Student: The target is an EfeO-type cupredoxin-like domain-containing protein from Methylocystis, with this sequence: MSGKPRTMAMQIAFAICIATSGAAAVEQGGSEVLIENFAFQPATLEAKVGERIVFVNRDQVPHSVVGFRNGEEAFRSAEYIDADDAYSVTLDRPGEIVIFCGLHGRMSAKIIVNQ

The starting minibinder is: QTIEEKFEDVVDGKEIEAKSADEFKEKLVKYLKENVDVPDFEPSVFFFNKDGLKDGEEQAFLLTVKHKGEVYYINLSYTYSKEKGKTRVRPANQ

The predicted pose of the binder on its target:
């Protein structure tokens, strides 16, 4: 009654020789945190060691980014990240980072940095 | 009452006479150690503004408290009057 021919599978024995140039850069992915409506978005971010985080100001007023690890300041942007400007930081160790805007005291976020 | 609320309640409306940011930090730390009902804590004061005490407008700052292996972040503000030589502290509004 009904029969369906199948495409013949081509047999390919393929040896892949991978030559590296000797300069291996392991690029870590990056995450974007939006600063909009006087808030960091997302308010909680999971990241990995080596990841670069980019904070982008989408408000029409300046903001700043100050990060704390275990109660100590770990990084700080310029006092003013102007509208449409950005600040980036590379995360160099695991743990919790708490982020504040230095201009608006109730603006905060958290970054959970996994190994 | 949370740890954060204990610190907020103690500082709310407190006026501190200081001529510099360093003197303000020292006096605030001393006041906290004498008045907060929390055993064995280590406070630190962080100004977001690098220029020290700014005259006039209310400014955000951060109190960090280490206590029993935990870190507490307490959002405060100050209002400094250079004319009066006084700084008032409050929990942060924004």

Tutor: Every structure and binding outcome here comes from prediction rather than measurement.

Student: What do Phe46→Thr, Lys50→Glu, Tyr73→Leu and Ala92→Ile do to the binder?

Tutor: The modelled interface deteriorates sharply. In the binder's fourth strand, Tyr73 lies against target Phe68, Gly71, Val98 and Phe100 and hydrogen-bonds to the Gly71 backbone; leucine reaches only Val98 and Phe100. Thr46 loses target Glu73, and Glu50 brings a like charge near target Glu79. Any of these could contribute.

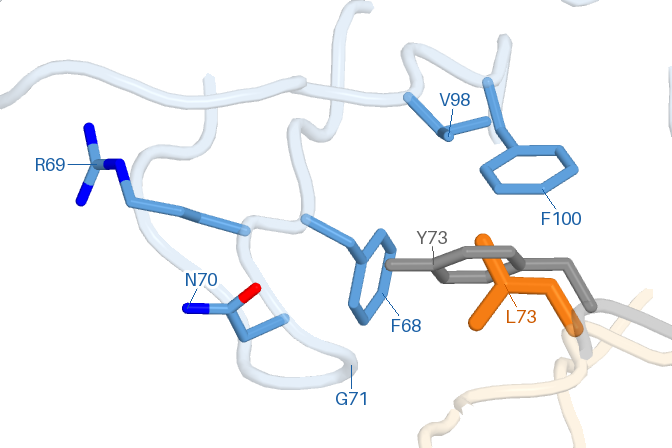
Tyr73→Leu near target Phe68, Gly71, Val98 and Phe100, with the old side chain gray, the new one orange and target residues blue. Only one of the repeated predictions is pictured each time, with dashes for its possible hydrogen bonds; the text counts only contacts that most of the models share.

Student: And Ala60→Gly with Val89→Ile?

Tutor: The pair is predicted to be harmless. Ala60, in the third strand, only grazes target Gly102 and Gly105, so glycine has little to lose, and position 89 makes no lasting contact either way. The starting design remains our template, the best so far.

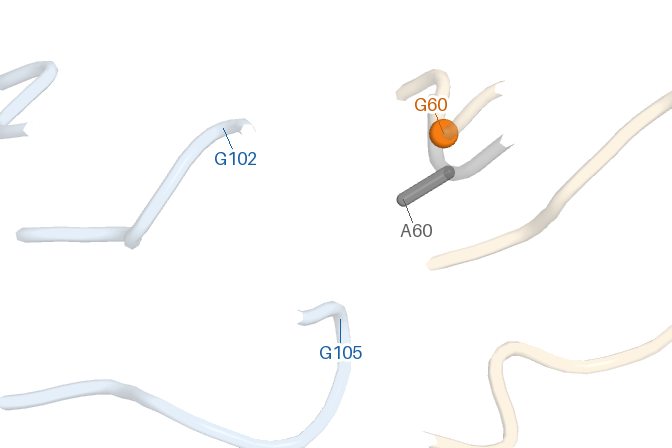
Ala60→Gly beside target Gly102 and Gly105.

Student: What about Phe46→Gln, Asn49→Asp, Val71→Gly and Tyr73→Ile?

Tutor: They are predicted to weaken binding greatly. The variant cannot be placed reliably, so its contacts are unknown. It gives up two rings that meet target Phe68 and the valine against target Asn70, plausibly too much nonpolar surface.

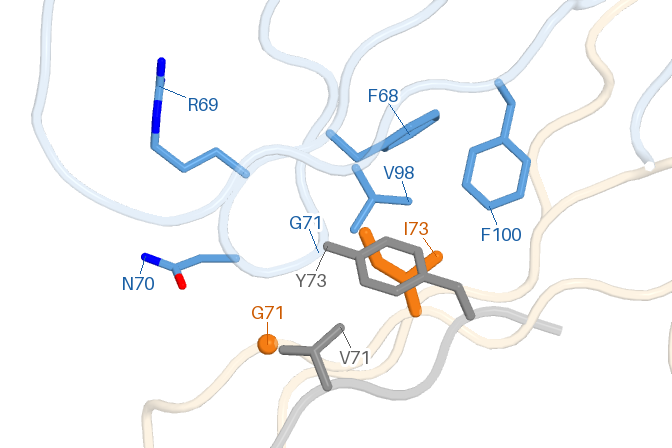
Tyr73→Ile and Val71→Gly near target Phe68, Asn70 and Phe100.

Student: How do Lys50→Tyr, Tyr73→Gly, Ala92→Tyr and Gln94→Ser fare?

Tutor: The modelled interaction gets weaker. Glycine has no side chain to replace Tyr73's packing, and neither new tyrosine settles on the target. The binder shifts: its Phe48 trades target Phe100 and Gly102 for Ser64, Ala78 and Glu79, and its Lys66 loses a salt bridge to target Glu72.

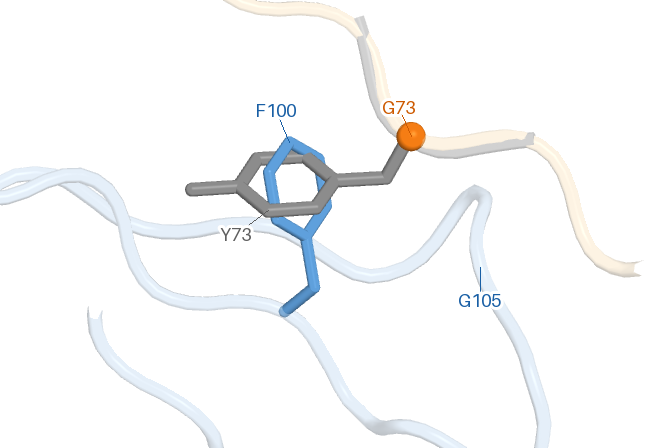
Tyr73→Gly near target Phe100 and Gly105, with the old binder overlaid on the new pose.

Student: What happens with Ser44→Lys and Ala60→Asn?

Tutor: The modelled interface improves, and this becomes the template. Ser44, in the second strand, has no stable target partner, whereas the longer, positive lysine forms a salt bridge with target Glu72. Asn60's amide hydrogen-bonds to the backbone of target Leu103, which alanine's methyl cannot do. Either or both may explain the gain.

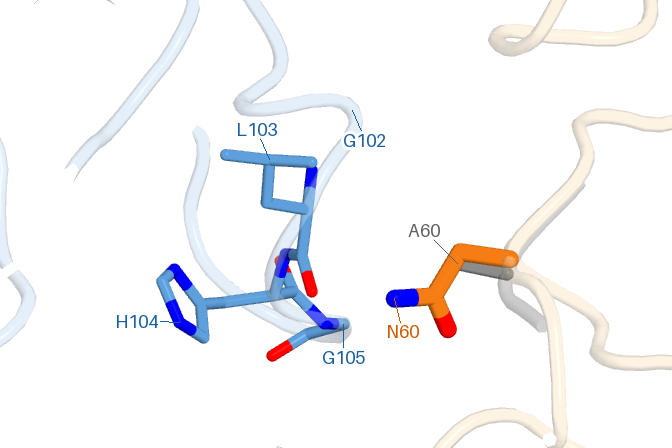
Ala60→Asn beside target Gly102, Leu103, His104 and Gly105.

Student: And Phe46→Ile, Phe47→Trp, Phe48→Leu and Pro91→Trp?

Tutor: That set is predicted to be harmful. From a binder loop, Phe48 nestles against target Val66, Phe68, Phe100 and Gly102; the smaller leucine misses Phe100. Binder Thr64 also loses target Gly71. Positions 47 and 48 keep their backbone hydrogen bonds to target Arg76, which suggests the cost lies in packing.

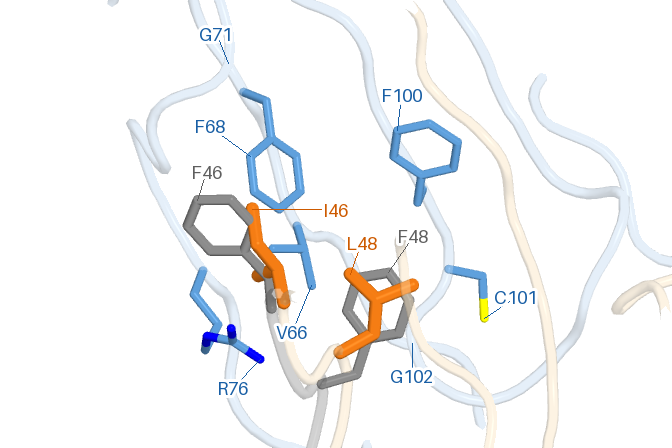
Phe48→Leu and Phe46→Ile near target Val66, Phe68, Arg76 and Phe100.

Student: What comes of Phe46→Thr, Phe47→Glu, Tyr73→Asn and Gln94→His?

Tutor: The modelled interaction gets much weaker, and no dependable arrangement emerges. Polar groups replace aromatic rings, including those at 46 and 73 that cover target Phe68, probably a poor match for that hydrophobic surface.

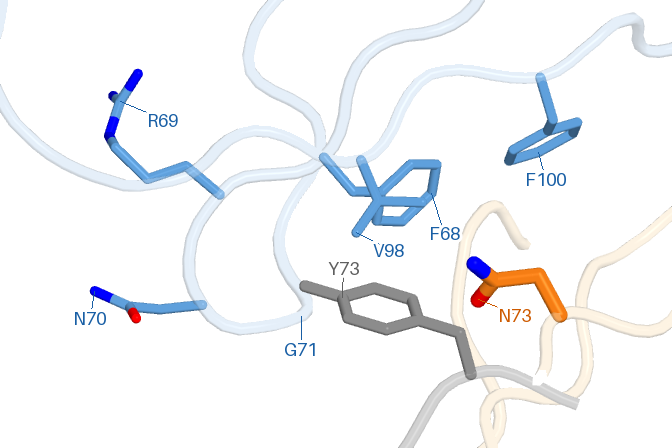
Tyr73→Asn near target Phe68, Gly71, Val98 and Phe100.

Student: How about Val71→Leu with Tyr73→His?

Tutor: The modelled interface deteriorates. Leu71 keeps target Asn70 and adds Gly71, but His73 retains only target Val98 and Phe100, without the hydrogen bond. Binder Thr64's packing and Lys66's salt bridge also go. Histidine may be too short and polar to stand in for tyrosine.

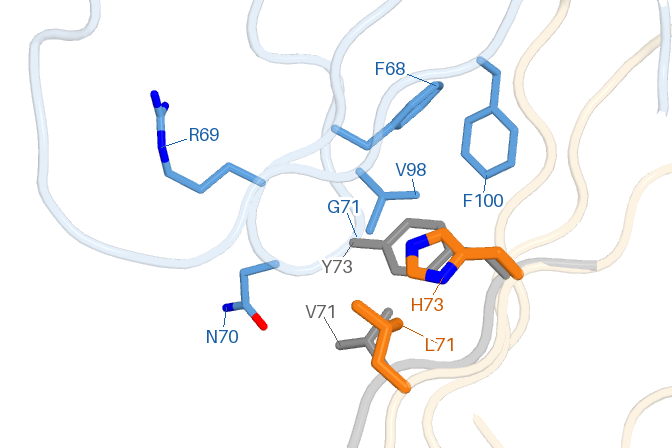
Tyr73→His and Val71→Leu near target Asn70, Gly71, Val98 and Phe100.

Student: And Phe48→Tyr, Asn49→Asp, Lys50→Arg and Tyr73→Arg?

Tutor: Together they are predicted to be very harmful, leaving the binder's placement uncertain. Arg73 would bring charge to the target's nonpolar Phe68, Val98 and Phe100, and Tyr48 would add a hydroxyl to the same patch, but their effects cannot be separated.

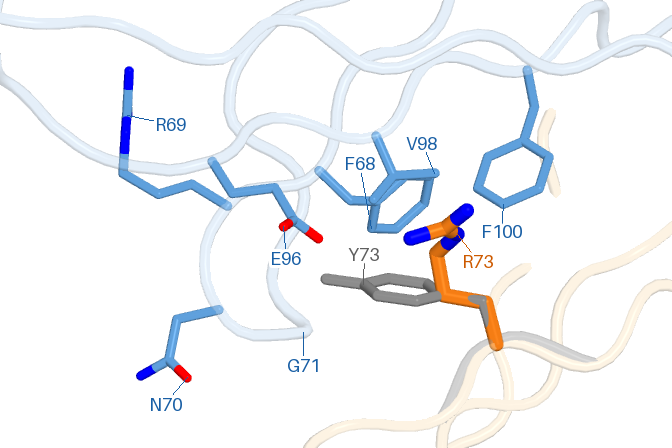
Tyr73→Arg near target Phe68, Glu96, Val98 and Phe100, with the variant overlaid on the earlier pose.

Student: What do Phe48→Pro and Gln94→Arg do?

Tutor: They are predicted to weaken binding severely. Pro48 keeps a backbone hydrogen bond to target Arg76 and contact with Gly102, but loses Val66, Phe68 and Phe100. Its small ring seems unable to span that patch. At the binder's tail, Arg94 also gives up glutamine's contact with target Arg106.

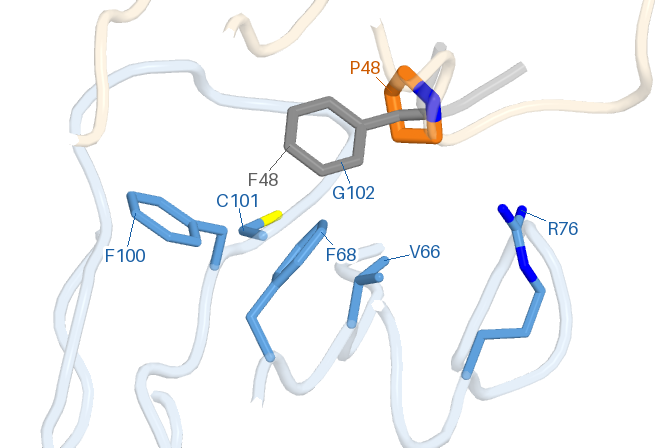
Phe48→Pro near target Val66, Phe68, Arg76, Phe100 and Gly102.

Student: What of Lys44→His, Lys50→Arg, Tyr73→Leu and Ala92→Tyr?

Tutor: The modelled interface deteriorates badly, and no trustworthy complex is left to inspect. Removing both the lysine that pairs with target Glu72 and the tyrosine that bonds to target Gly71 is a plausible cause.

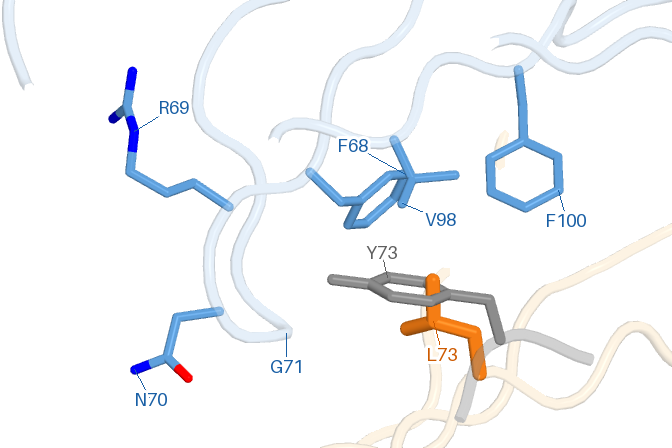
Tyr73→Leu beside target Phe68, Gly71, Val98 and Phe100.

Student: And Asn49→Ala, Asn75→Pro, Ser77→Thr and Ala92→Ser?

Tutor: The modelled interaction gets stronger, making this the new template. In the fourth strand, Asn75 touches target Phe100, while the nonpolar proline also reaches Gly105. Ser92 loses alanine's backbone hydrogen bond to target Arg106, but binder Asn60 and Gln94 gain bonds to the Gly105 backbone. Ala49 only skims the target and Thr77 has no lasting contact. The mutations may collectively seat the binder better against this target loop.

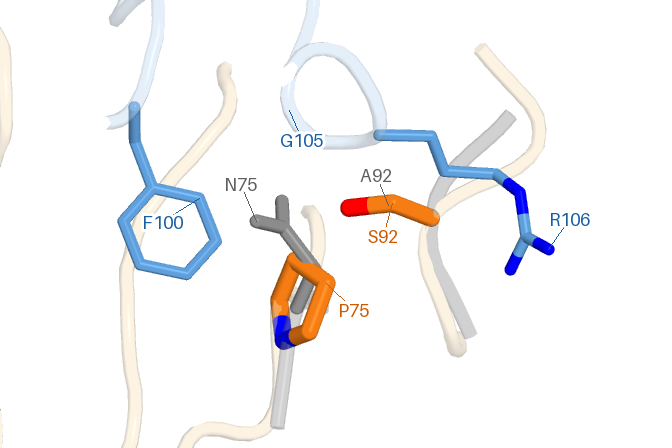
Asn75→Pro and Ala92→Ser near target Phe100, Gly105 and Arg106.

Student: How do Phe46→Glu, Lys50→Leu, Asn60→Ile and Leu62→Glu fare?

Tutor: The modelled interaction becomes far weaker, with no convincing placement. Phe46 and the third strand's Leu62 both rest on target Phe68, where burying glutamates would probably be costly. Ile60 also lacks the amide that bonds to the target's Leu103 and Gly105 backbone.

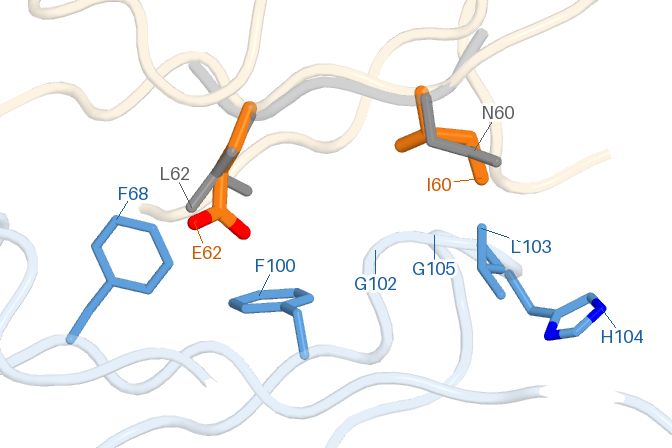
Asn60→Ile and Leu62→Glu near target Phe68, Phe100, Leu103 and Gly105, with the variant overlaid on the earlier pose.

Student: What about Ala49→Glu with Tyr73→Phe?

Tutor: This variant is predicted to weaken binding. Phe73 still covers target Phe68, Val98 and Phe100, but loses Gly71 and its hydrogen bond. Binder Thr64 and Gln94 lose their bonds to target Gly71 and Gly105, respectively. That suggests tyrosine's hydroxyl matters, although Glu49, brushing the like-charged target Glu79, could contribute.

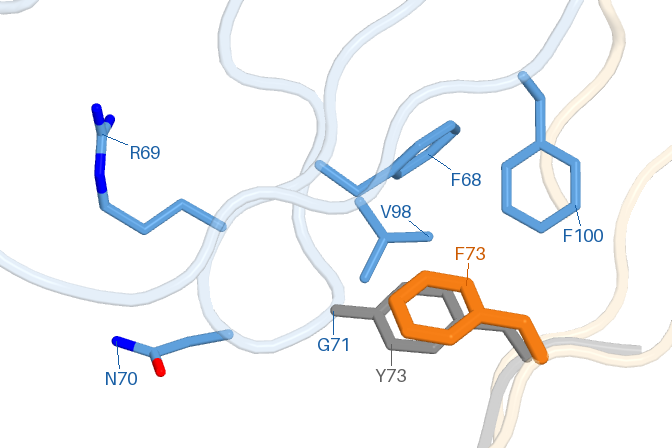
Tyr73→Phe near target Phe68, Gly71, Val98 and Phe100.

Student: And Lys44→Gln, Leu62→Asn, Thr64→Val and Gln94→Arg?

Tutor: They are predicted to be harmful. Neutral Gln44 loses the salt bridge to target Glu72, and Asn62 scarcely reaches target Phe68 and Phe100. Val64 still touches target Gly71 but has no hydroxyl to bond with it. Arg94 loses the backbone pairing with target Gly105 and Arg106. No single loss can be assigned the decline.

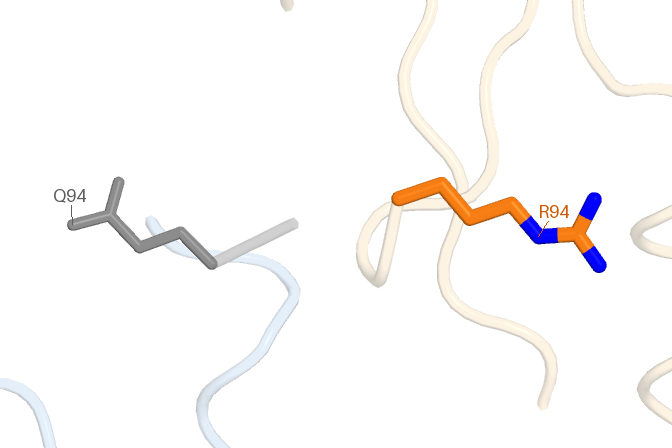
Gln94→Arg, with the old binder overlaid on the new pose and no target residue near enough to draw.

Student: What happens with Pro43→Ala and Gln59→Val?

Tutor: Predicted binding is essentially unchanged, and the template stays. These positions, in the second and third strands, make no persistent target contact before or after, which probably explains the tolerance.

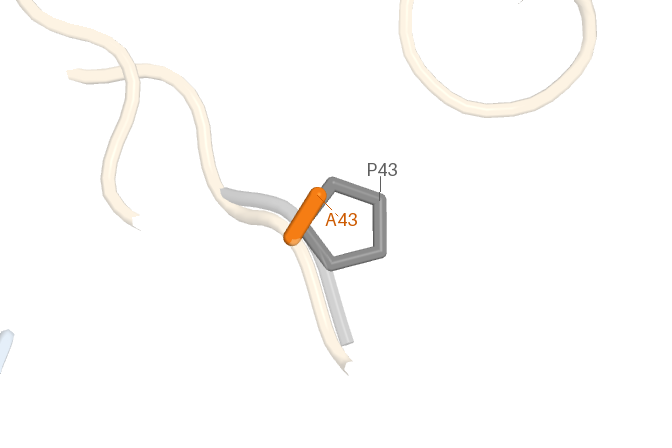
Pro43→Ala, with no target residue near enough to draw.

Student: And Phe46→Tyr, Ala49→Tyr, Val71→Tyr and Asn93→Asp?

Tutor: The set is predicted to be harmless, but it does not replace the template. Tyr46 stays on target Phe68 and hydrogen-bonds to Glu73 and Arg76. Tyr49 bonds to the backbone of target Ser77 and Ala78, and binder Lys50 pairs with target Glu79. Meanwhile, binder Phe47 and Thr64 lose their bonds to target Arg76 and Gly71, so gains and losses may cancel.

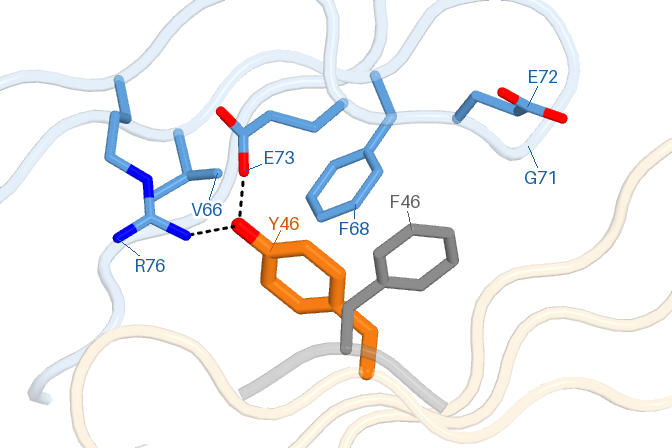
Phe46→Tyr near target Val66, Phe68, Glu73 and Arg76.

Student: Which design comes out best overall?

Tutor: The one carrying Ser44→Lys, Asn49→Ala, Ala60→Asn, Asn75→Pro, Ser77→Thr and Ala92→Ser. It is predicted to bind more strongly than the start, with a confidently modelled interface. Its sequence is: QTIEEKFEDVVDGKEIEAKSADEFKEKLVKYLKENVDVPDFEPKVFFFAKDGLKDGEEQNFLLTVKHKGEVYYIPLTYTYSKEKGKTRVRPSNQ

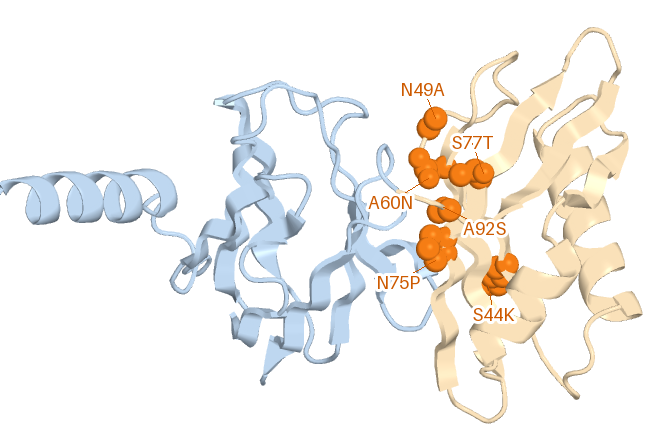
The final complex, with the target pale blue, the binder pale orange and side chains that differ from the start as orange spheres.

Student: So what does this target want from a binder?

Tutor: The predictions favor hydrophobic cover for target Val66, Phe68, Val98 and Phe100. On the binder, that means phenylalanine at 48, leucine at 62, an aromatic ring at 46, and tyrosine at 73, whose hydroxyl can also reach the target's Gly71 backbone.

Around that core they favor matched polar partners: binder Lys44 for target Glu72, Thr64 for target Gly71, and Asn60 and Gln94 for the target backbone between Leu103 and Arg106, with binder Pro75 packed nearby. Because the mutations come in groups, these individual preferences are inferences. The predictions argue against replacing Tyr73 or Phe48, putting small polar or charged side chains in the core, or placing arginine at 94.